Student: This site mixes hydrophobic strands with backbone groups that need hydrogen-bond partners. How can one binder satisfy both? The target is SsuB, an aliphatic sulfonates import ATP-binding protein from Alphaproteobacteria.

Target: MGTTTEDYQRHTKFGFVFQEAGLFPWKTVLQNILLPLDIAEIGQPHTRLDRARSLLDMMRLGDFANHYPAQLSGGMRQRISIARAISYEPEILLMDEPFGALDDFTRREIHDELIRIWSRRPMTIILVTHSLPEALHLSDRIVIMAPRPGRVREIVAVLNPRQASGRGQHGENYLAQLDQLEASIHAA

Starting 85-residue minibinder: SDINPDDPQIIGIKFPPDASPVQPEATTIAAESWSQALADPKKYLKKIQKNMDLYAQYLEAAKDPNSAKRRKELLAEMRKVQAAQ

Folding the sequences together gives this model.
């Protein structure tokens, strides 16, 4: 009923990334990425494998395909979680505090990788974060939510948002918009 | 240390590179759905699945400048789903 095809379509439209990477510790990196493809039976087995390897190469983790999650840093595990979440090419990638546990250098590297992936495999990314700098780096729109009942308080267009070839928002526009948004948050 | 439970939640949205201007109301509904789902997944899972599906259809329609009627219909459906408890 409603049946395997409808369930497949619902599951494949969304990718989810959470602060805890949630990788299966008894599966290799490659096996973790393959899991959604195998469950949904997308393509042939060799095509799934090629896809998973290509994603690992995009994440700069190709050499780690046969490693287990315990052998990886937190940043590497999070990159694998992203690769798993996008393996079946979702239309929307939903991320909940995905980089909160990472140091600033690793976070910046993953931001750059995420934009690069987005430019090659277009999707809508919805990022929940407590970091205005992160939201400014990764977004076209920033939505500030009221605490209860979770209503939108303000929607702000990011000035000169990152594009496929750009490095990111820089200089006076970034600092001015950061100051403006911080003031708006505290005015509540 | 970076997270204060009293601070407002921030939701960033990155649209596909070929997206036409996106209506703020569709963005609002999508953001509220996702925020609700994170706060109480058991209560809101079906609602977020439906609204995210409608939002994906809205974004696809927005690639066509002549899709205003379909976008309006999708917004109305999103409003209905969001209002349902």
């Amino acid at each position: 009923m409603g049946t395997t095809t409808e369930d497949y379509q619902r599951h494949t439209k969304f990718g989810f990334v959470f602060q805890e990477a949630g990788l299966f510790p008894w599966k290799t990196v490659l096996q973790n990425i393959l899991l959604p493809l195998d469950i949904a039976e997308i393509g042939q087995p060799h095509t799934r494998l090629d896809r998973a390897r290509s994603l690992l190469d995009m994440m700069r983790l190709g050499d780690f395909a046969n490693h287990y999650p315990a052998q990886l840093s937190g940043g590497m595990r999070q990159r694998i979680s992203i690769a798993r979440a996008i393996s079946y090419e979702p239309e929307i990638l939903l991320m909940d505090e995905p980089f909160g546990a990472l140091d600033d250098f690793t976070r910046r590297e993953i931001h750059d990788e995420l934009i690069r992936i987005w430019s090659r495999r277009p999707m809508t990314i919805i990022l929940v974060t407590h970091s205005l700098p992160e939201a400014l780096h990764l977004s076209d729109r920033i939505v500030i939510m009221a605490p209860r009942p979770g209503r939108v308080r303000e929607i702000v267009a990011v000035l000169n948002p990152r594009q496929a070839s750009g490095r990111g928002q820089h200089g006076e526009n970034y600092l001015a918009q950061l100051d403006q948004l911080e003031a708006s948050i505290h005015a509540a | 240390s970076d997270i204060n439970p009293d601070d407002p939640q921030i939701i960033g949205i990155k649209f596909p590179p070929d997206a036409s201007p996106v209506q703020p109301e569709a963005t609002t509904i999508a953001a509220e759905s996702w925020s609700q789902a994170l706060a109480d997944p058991k209560k809101y899972l079906k609602k977020i699945q439906k609204n995210m599906d409608l939002y994906a259809q809205y974004l696809e329609a927005a690639k066509d400048p002549n899709s205003a009627k379909r976008r309006k219909e999708l917004l109305a459906e999103m409003r209905k789903v969001q209002a349902a408890q």

Tutor: The binder pairs a strand with the target's backbone and lays two helices over nearby side chains. None of these binders has been made or tested; structures and outcomes alike are predictions.

Student: The first trial changes Q to E at position 9, on the strand against target M145, and F to Y at position 15, in a loop against target D140 and R141. Does it bind more or less avidly?

Tutor: Less avidly, the predictions suggest, so the start remains the running best. No reliable pose emerges to show which mutation is responsible.

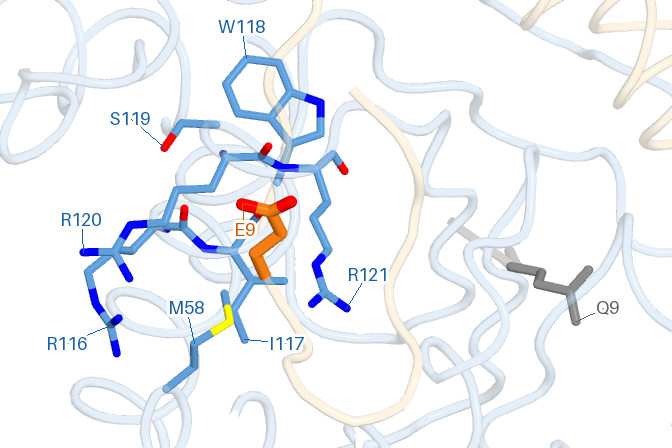
Q to E at position 9, overlaid on the earlier pose near target W118 and R120, with the old side chain gray, the new orange and target residues blue. These views use one predicted model apiece and draw its polar contacts as dashes; the discussion ignores those that don't recur across predictions.

Student: Binder I11 touches target M145, and binder M52 touches target F14, I92 and L94. Does I to R at position 11, with M to E at position 52, compromise binding?

Tutor: Yes, predicted binding falls sharply. The placement is uncertain, but burying charges in these greasy patches is probably costly.

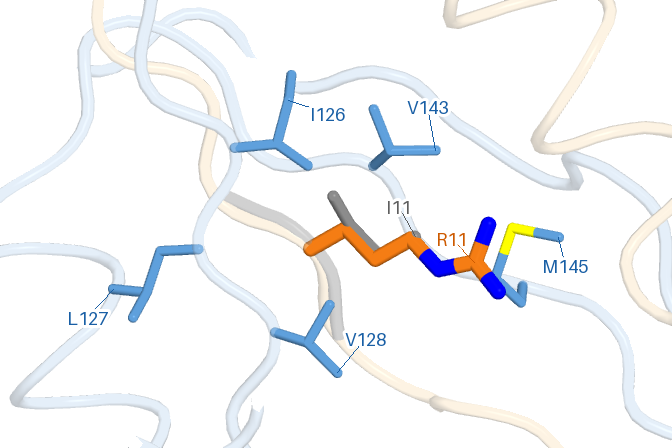
I to R at position 11, with target V143 and M145.

Student: I'm curious whether I to K at position 11 holds the target more firmly alongside L to Q at position 38, where the first helix meets target D96 and V128.

Tutor: No, far less firmly in the model, with no dependable pose. Both mutations replace hydrophobic side chains, and either could hurt.

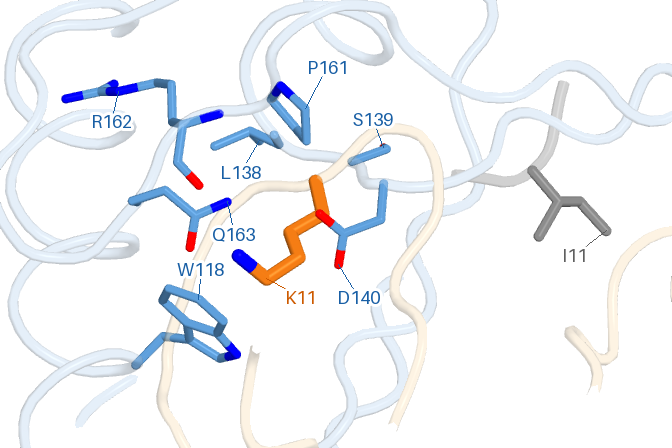
I to K at position 11, overlaid on the earlier pose near target W118 and D140.

Student: Binder I10 nestles against target T129, H130, L132 and I185. In what direction would I to Q at position 10, with I to D at position 11, move binding?

Tutor: Steeply downward, by prediction, leaving the pose unresolved. Every charged replacement at binder position 11 has accompanied a large loss, suggesting a need for hydrophobicity, though none comes alone.

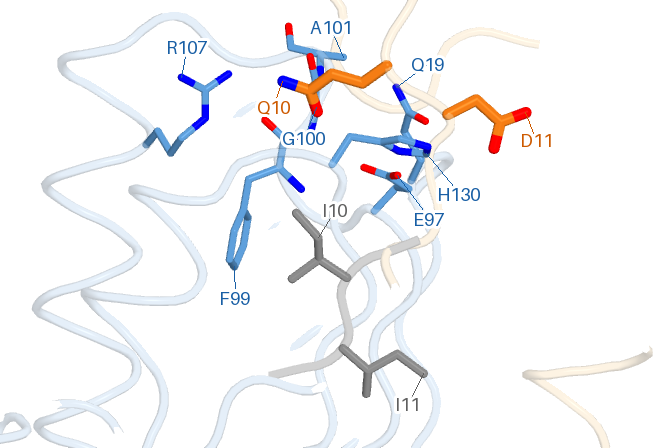
I to Q at position 10 and I to D at position 11, overlaid on the earlier pose near target E97 and H130.

Student: Binder G12 pairs with target L127's backbone, and binder P17 rests on target W118 and P122. What's the verdict on G to Y at position 12 with P to Y at position 17?

Tutor: Unfavourable, with much weaker predicted binding and no trustworthy structure. A ring may crowd the paired strand, or losing proline may loosen the loop.

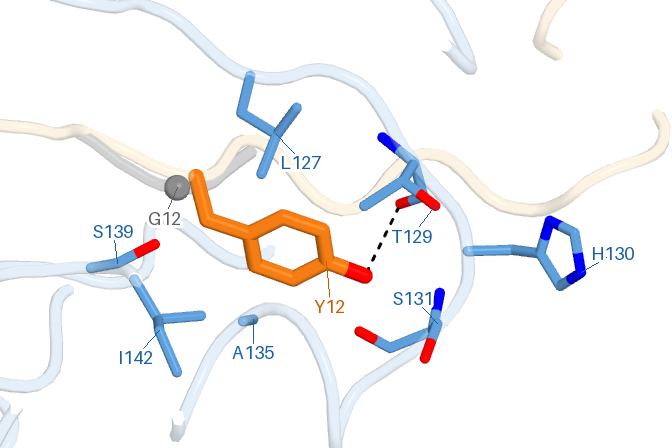
G to Y at position 12, with target L127, A135 and I142.

Student: Binder D7, in a loop, has no lasting contact, and P24, in the first helix, grazes target I155. After D to E at position 7 and P to K at position 24, is binding more or less avid?

Tutor: Far more avid, as modelled, making this the running best. E7 only brushes target P147, and K24 target R141, which hardly explains the gain. Removing proline might steady the helix, but neither mutation is isolated.

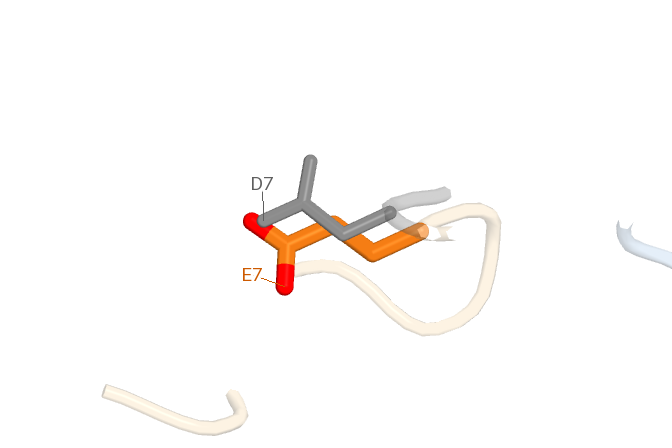
D to E at position 7, with no target residue near enough to draw.

Student: Binder D2 skims target Q19, E97 and H130, while W34, in the first helix, covers target L94, M95, D96, I126 and V128. Does D to S at position 2, with W to F at position 34, compromise binding?

Tutor: No, it's a predicted improvement, and both carry forward. S2 meets target E97, and F34 keeps target L94 and V128. Serine may relieve charge repulsion, or the smaller ring may fit better.

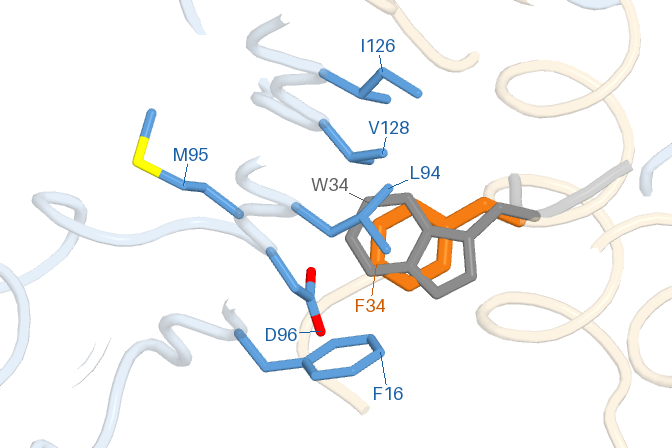
W to F at position 34, with target L94, I126 and V128.

Student: In that helix, T27 touches target I126 and A39 has no regular partner. Do T to L at position 27 and A to L at position 39 hold the target more firmly?

Tutor: No, about as firmly in the model, so neither stays. L27 reaches target I92 and T124, and L39 target P149, but lost second-helix contacts may offset that.

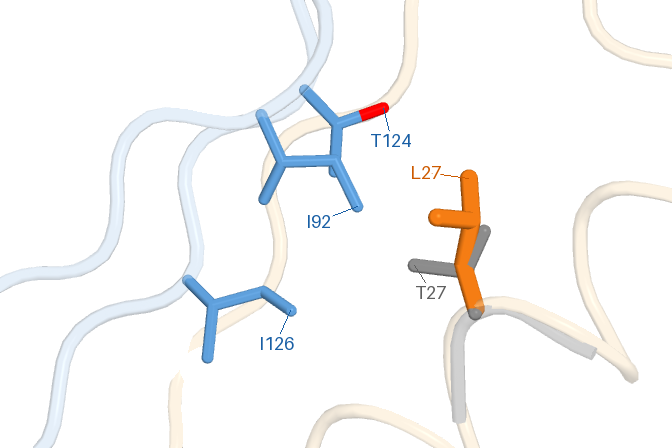
T to L at position 27, with target I92, T124 and I126.

Student: Binder A30 also lacks a steady contact. Which way would A to L at position 30 move binding?

Tutor: Upward, by prediction, and it joins the running best. L30 reaches target I126, probably filling hydrophobic space that alanine leaves open.

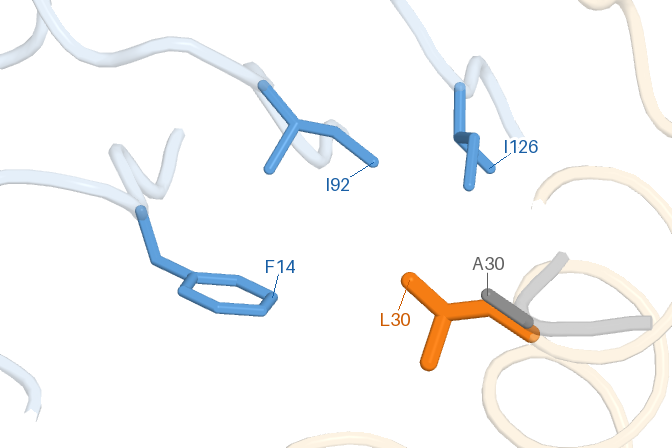
A to L at position 30, with target F14, I92 and I126.

Student: On the binder's strand, K14 lies against target W118, pairs with I125's backbone and forms a salt bridge with D140. What's the verdict on K to R at position 14?

Tutor: Neutral in the predictions, so lysine stays. Arginine loses the bridge but keeps the pairing, adding contact with target I115 and a hydrogen bond to L138's backbone, perhaps an even trade.

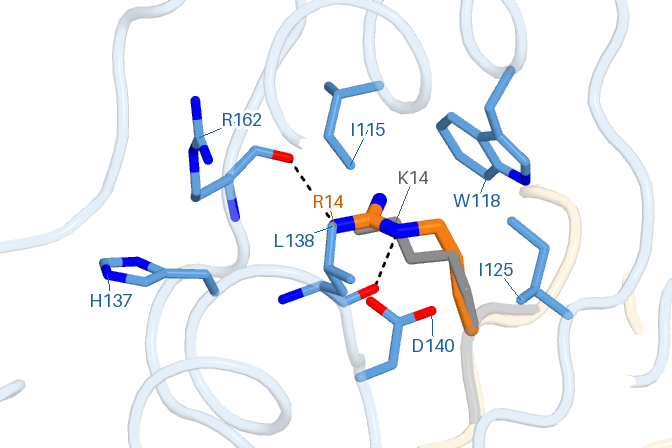
K to R at position 14, with target I115, W118, L138 and D140.

Student: In the second helix, Y44 hydrogen-bonds to target P149's backbone. After Y to N at position 44, is binding more or less avid?

Tutor: Apparently neither; computed binding looks unchanged, and tyrosine stays. Asparagine makes no persistent contact, so that bond seems dispensable.

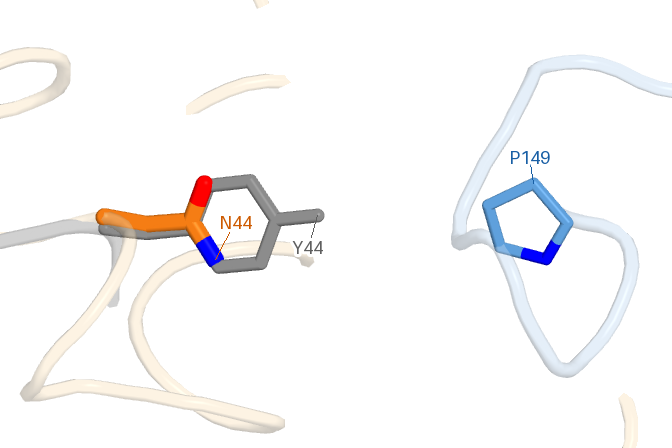
Y to N at position 44, with target P149.

Student: Binder L30 touches target I126, and binder Y55 target F14 and I92. Does L to M at position 30, with Y to F at position 55, compromise binding?

Tutor: No, it's predicted to match the running best, which stands. M30 retains target I126 and F55 retains target I92, so similar hydrophobic groups seem to suffice.

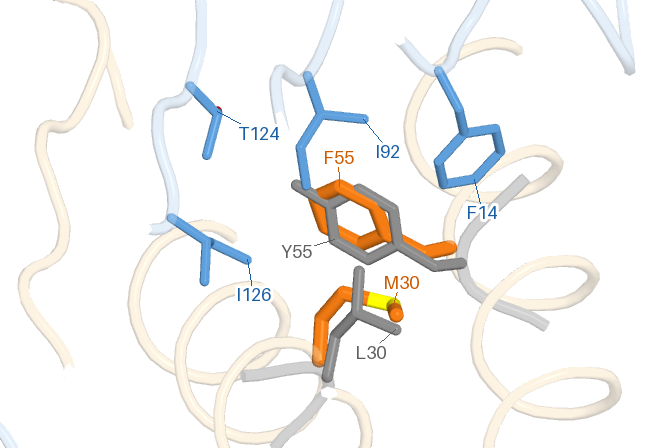
L to M at position 30 and Y to F at position 55, with target F14, I92 and I126.

Student: Binder E60 forms a salt bridge with target K13. Does E to Q at position 60, with Y to E at position 55, leave the target more firmly bound?

Tutor: No, about as firmly, as computed; neither is kept. E55 still meets target F14 and I92, while Q60 only grazes K13. Neither ring nor bridge appears essential.

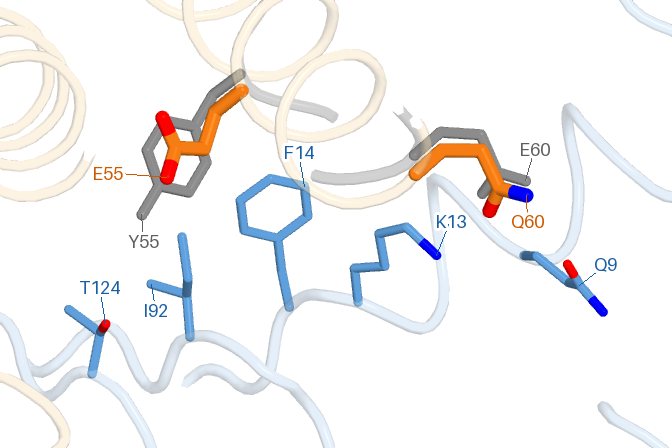
Y to E at position 55 and E to Q at position 60, with target K13, F14 and I92.

Student: Binder A56 sits on target F14. In what direction would A to S at position 56 move binding?

Tutor: Predicted binding stays put, and alanine remains. Serine keeps that contact, probably because it is similarly small.

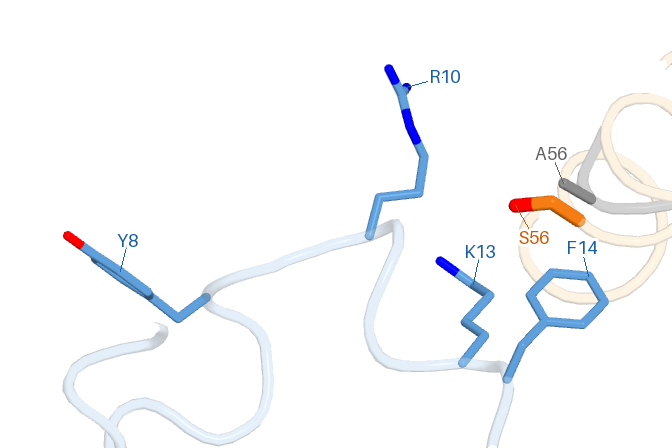
A to S at position 56, with target K13 and F14.

Student: What's the verdict on I to W at position 11, where isoleucine lies against target V143 and M145?

Tutor: Neutral by prediction, so isoleucine stays. Tryptophan keeps those contacts and adds target L94, I126 and V128, while some contacts elsewhere disappear. Hydrophobic bulk seems tolerated without being rewarded.

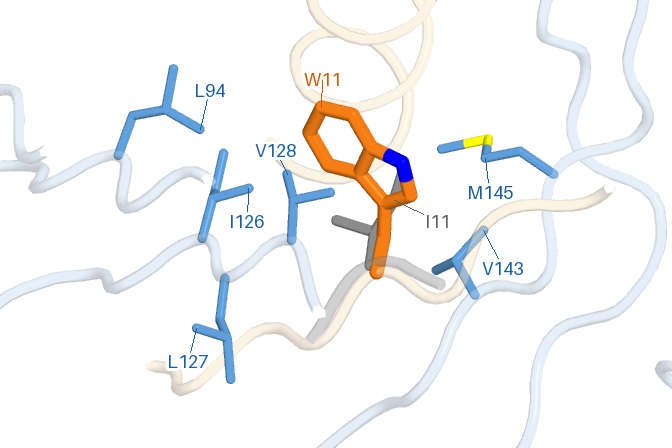
I to W at position 11, with target L94, V128, V143 and M145.

Student: Binder L59 leans on target K13 and E91. After L to S at position 59, is binding more or less avid?

Tutor: Neither, the model suggests, and leucine remains. Serine hydrogen-bonds to both residues, plausibly making up for lost packing.

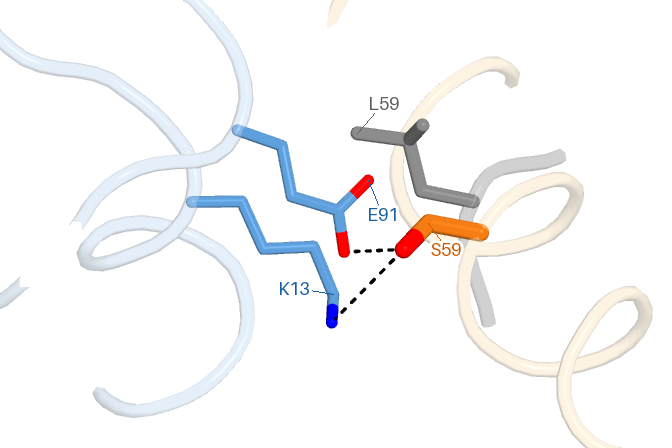
L to S at position 59, with target K13 and E91.

Student: Binder F34 covers target L94 and V128. Does F to Y at position 34, with L to I at position 59, compromise binding?

Tutor: No, predicted binding is level, and neither is adopted. Both keep the same partners, as one might expect of conservative mutations.

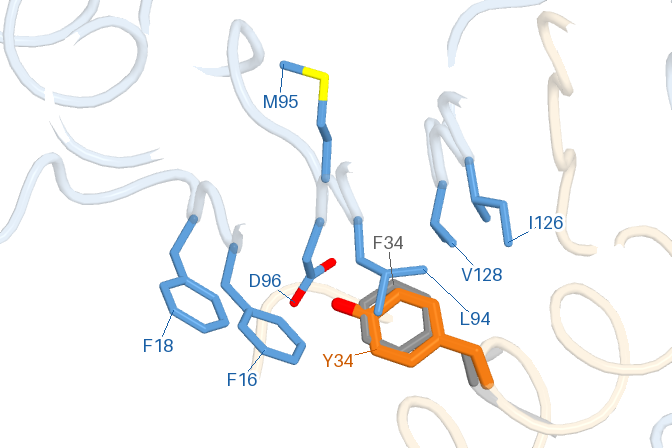
F to Y at position 34, with target L94 and V128.

Student: I'm curious whether E to L at position 60, replacing target K13's salt-bridge partner, gives a firmer hold.

Tutor: No, the expected hold is about the same, so glutamate stays. Leucine scarcely reaches target K13, again suggesting the bridge adds little.

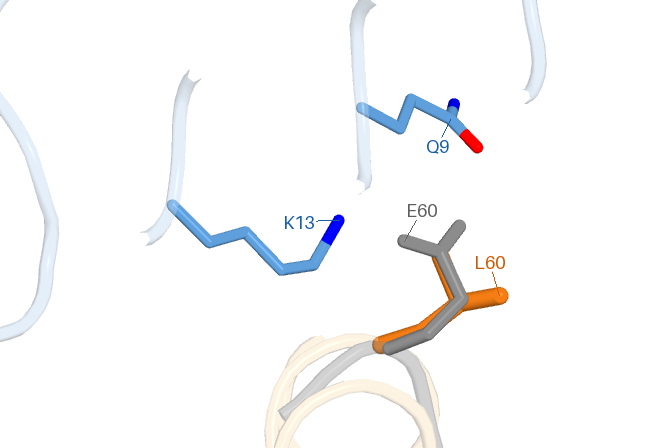
E to L at position 60, with target Q9 and K13.

Student: Which design is best overall?

Tutor: The one with D to S at position 2, D to E at position 7, P to K at position 24, A to L at position 30 and W to F at position 34. Its predicted binding is far better than the start's, with a confidently modelled interface.

Final design: SSINPDEPQIIGIKFPPDASPVQKEATTILAESFSQALADPKKYLKKIQKNMDLYAQYLEAAKDPNSAKRRKELLAEMRKVQAAQ

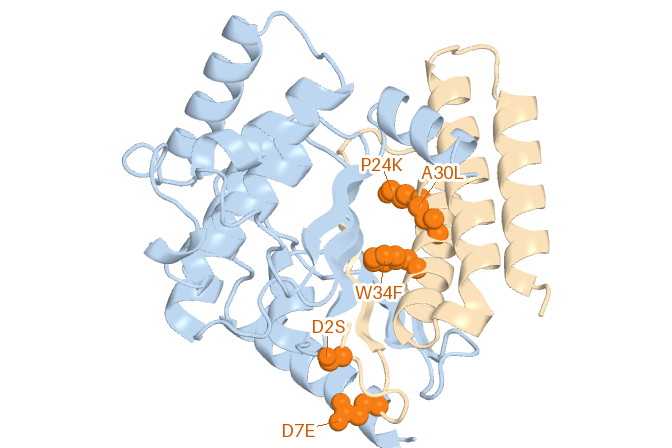
The final complex, with the target pale blue, the binder pale orange and side chains that differ from the start as orange spheres.

Student: So what does this target want from a binder?

Tutor: The predictions favour a strand at binder positions 9 to 14, paired with the target's backbone, with hydrophobic residues at 10 and 11, glycine at 12 and lysine or arginine at 14. Over target L94, I126 and V128, they favour a helix offering leucine or methionine at 30 and phenylalanine or tyrosine at 34, with binder L38 and M52 extending the cover. Binder positions 44, 55, 56, 59 and 60 are more forgiving.

They also favour keeping binder E7 and K24 together, and avoiding charge at 11 or 52, polar replacements at 10 or 38, and tyrosine at 12 or 17, though all those lessons come from paired mutations.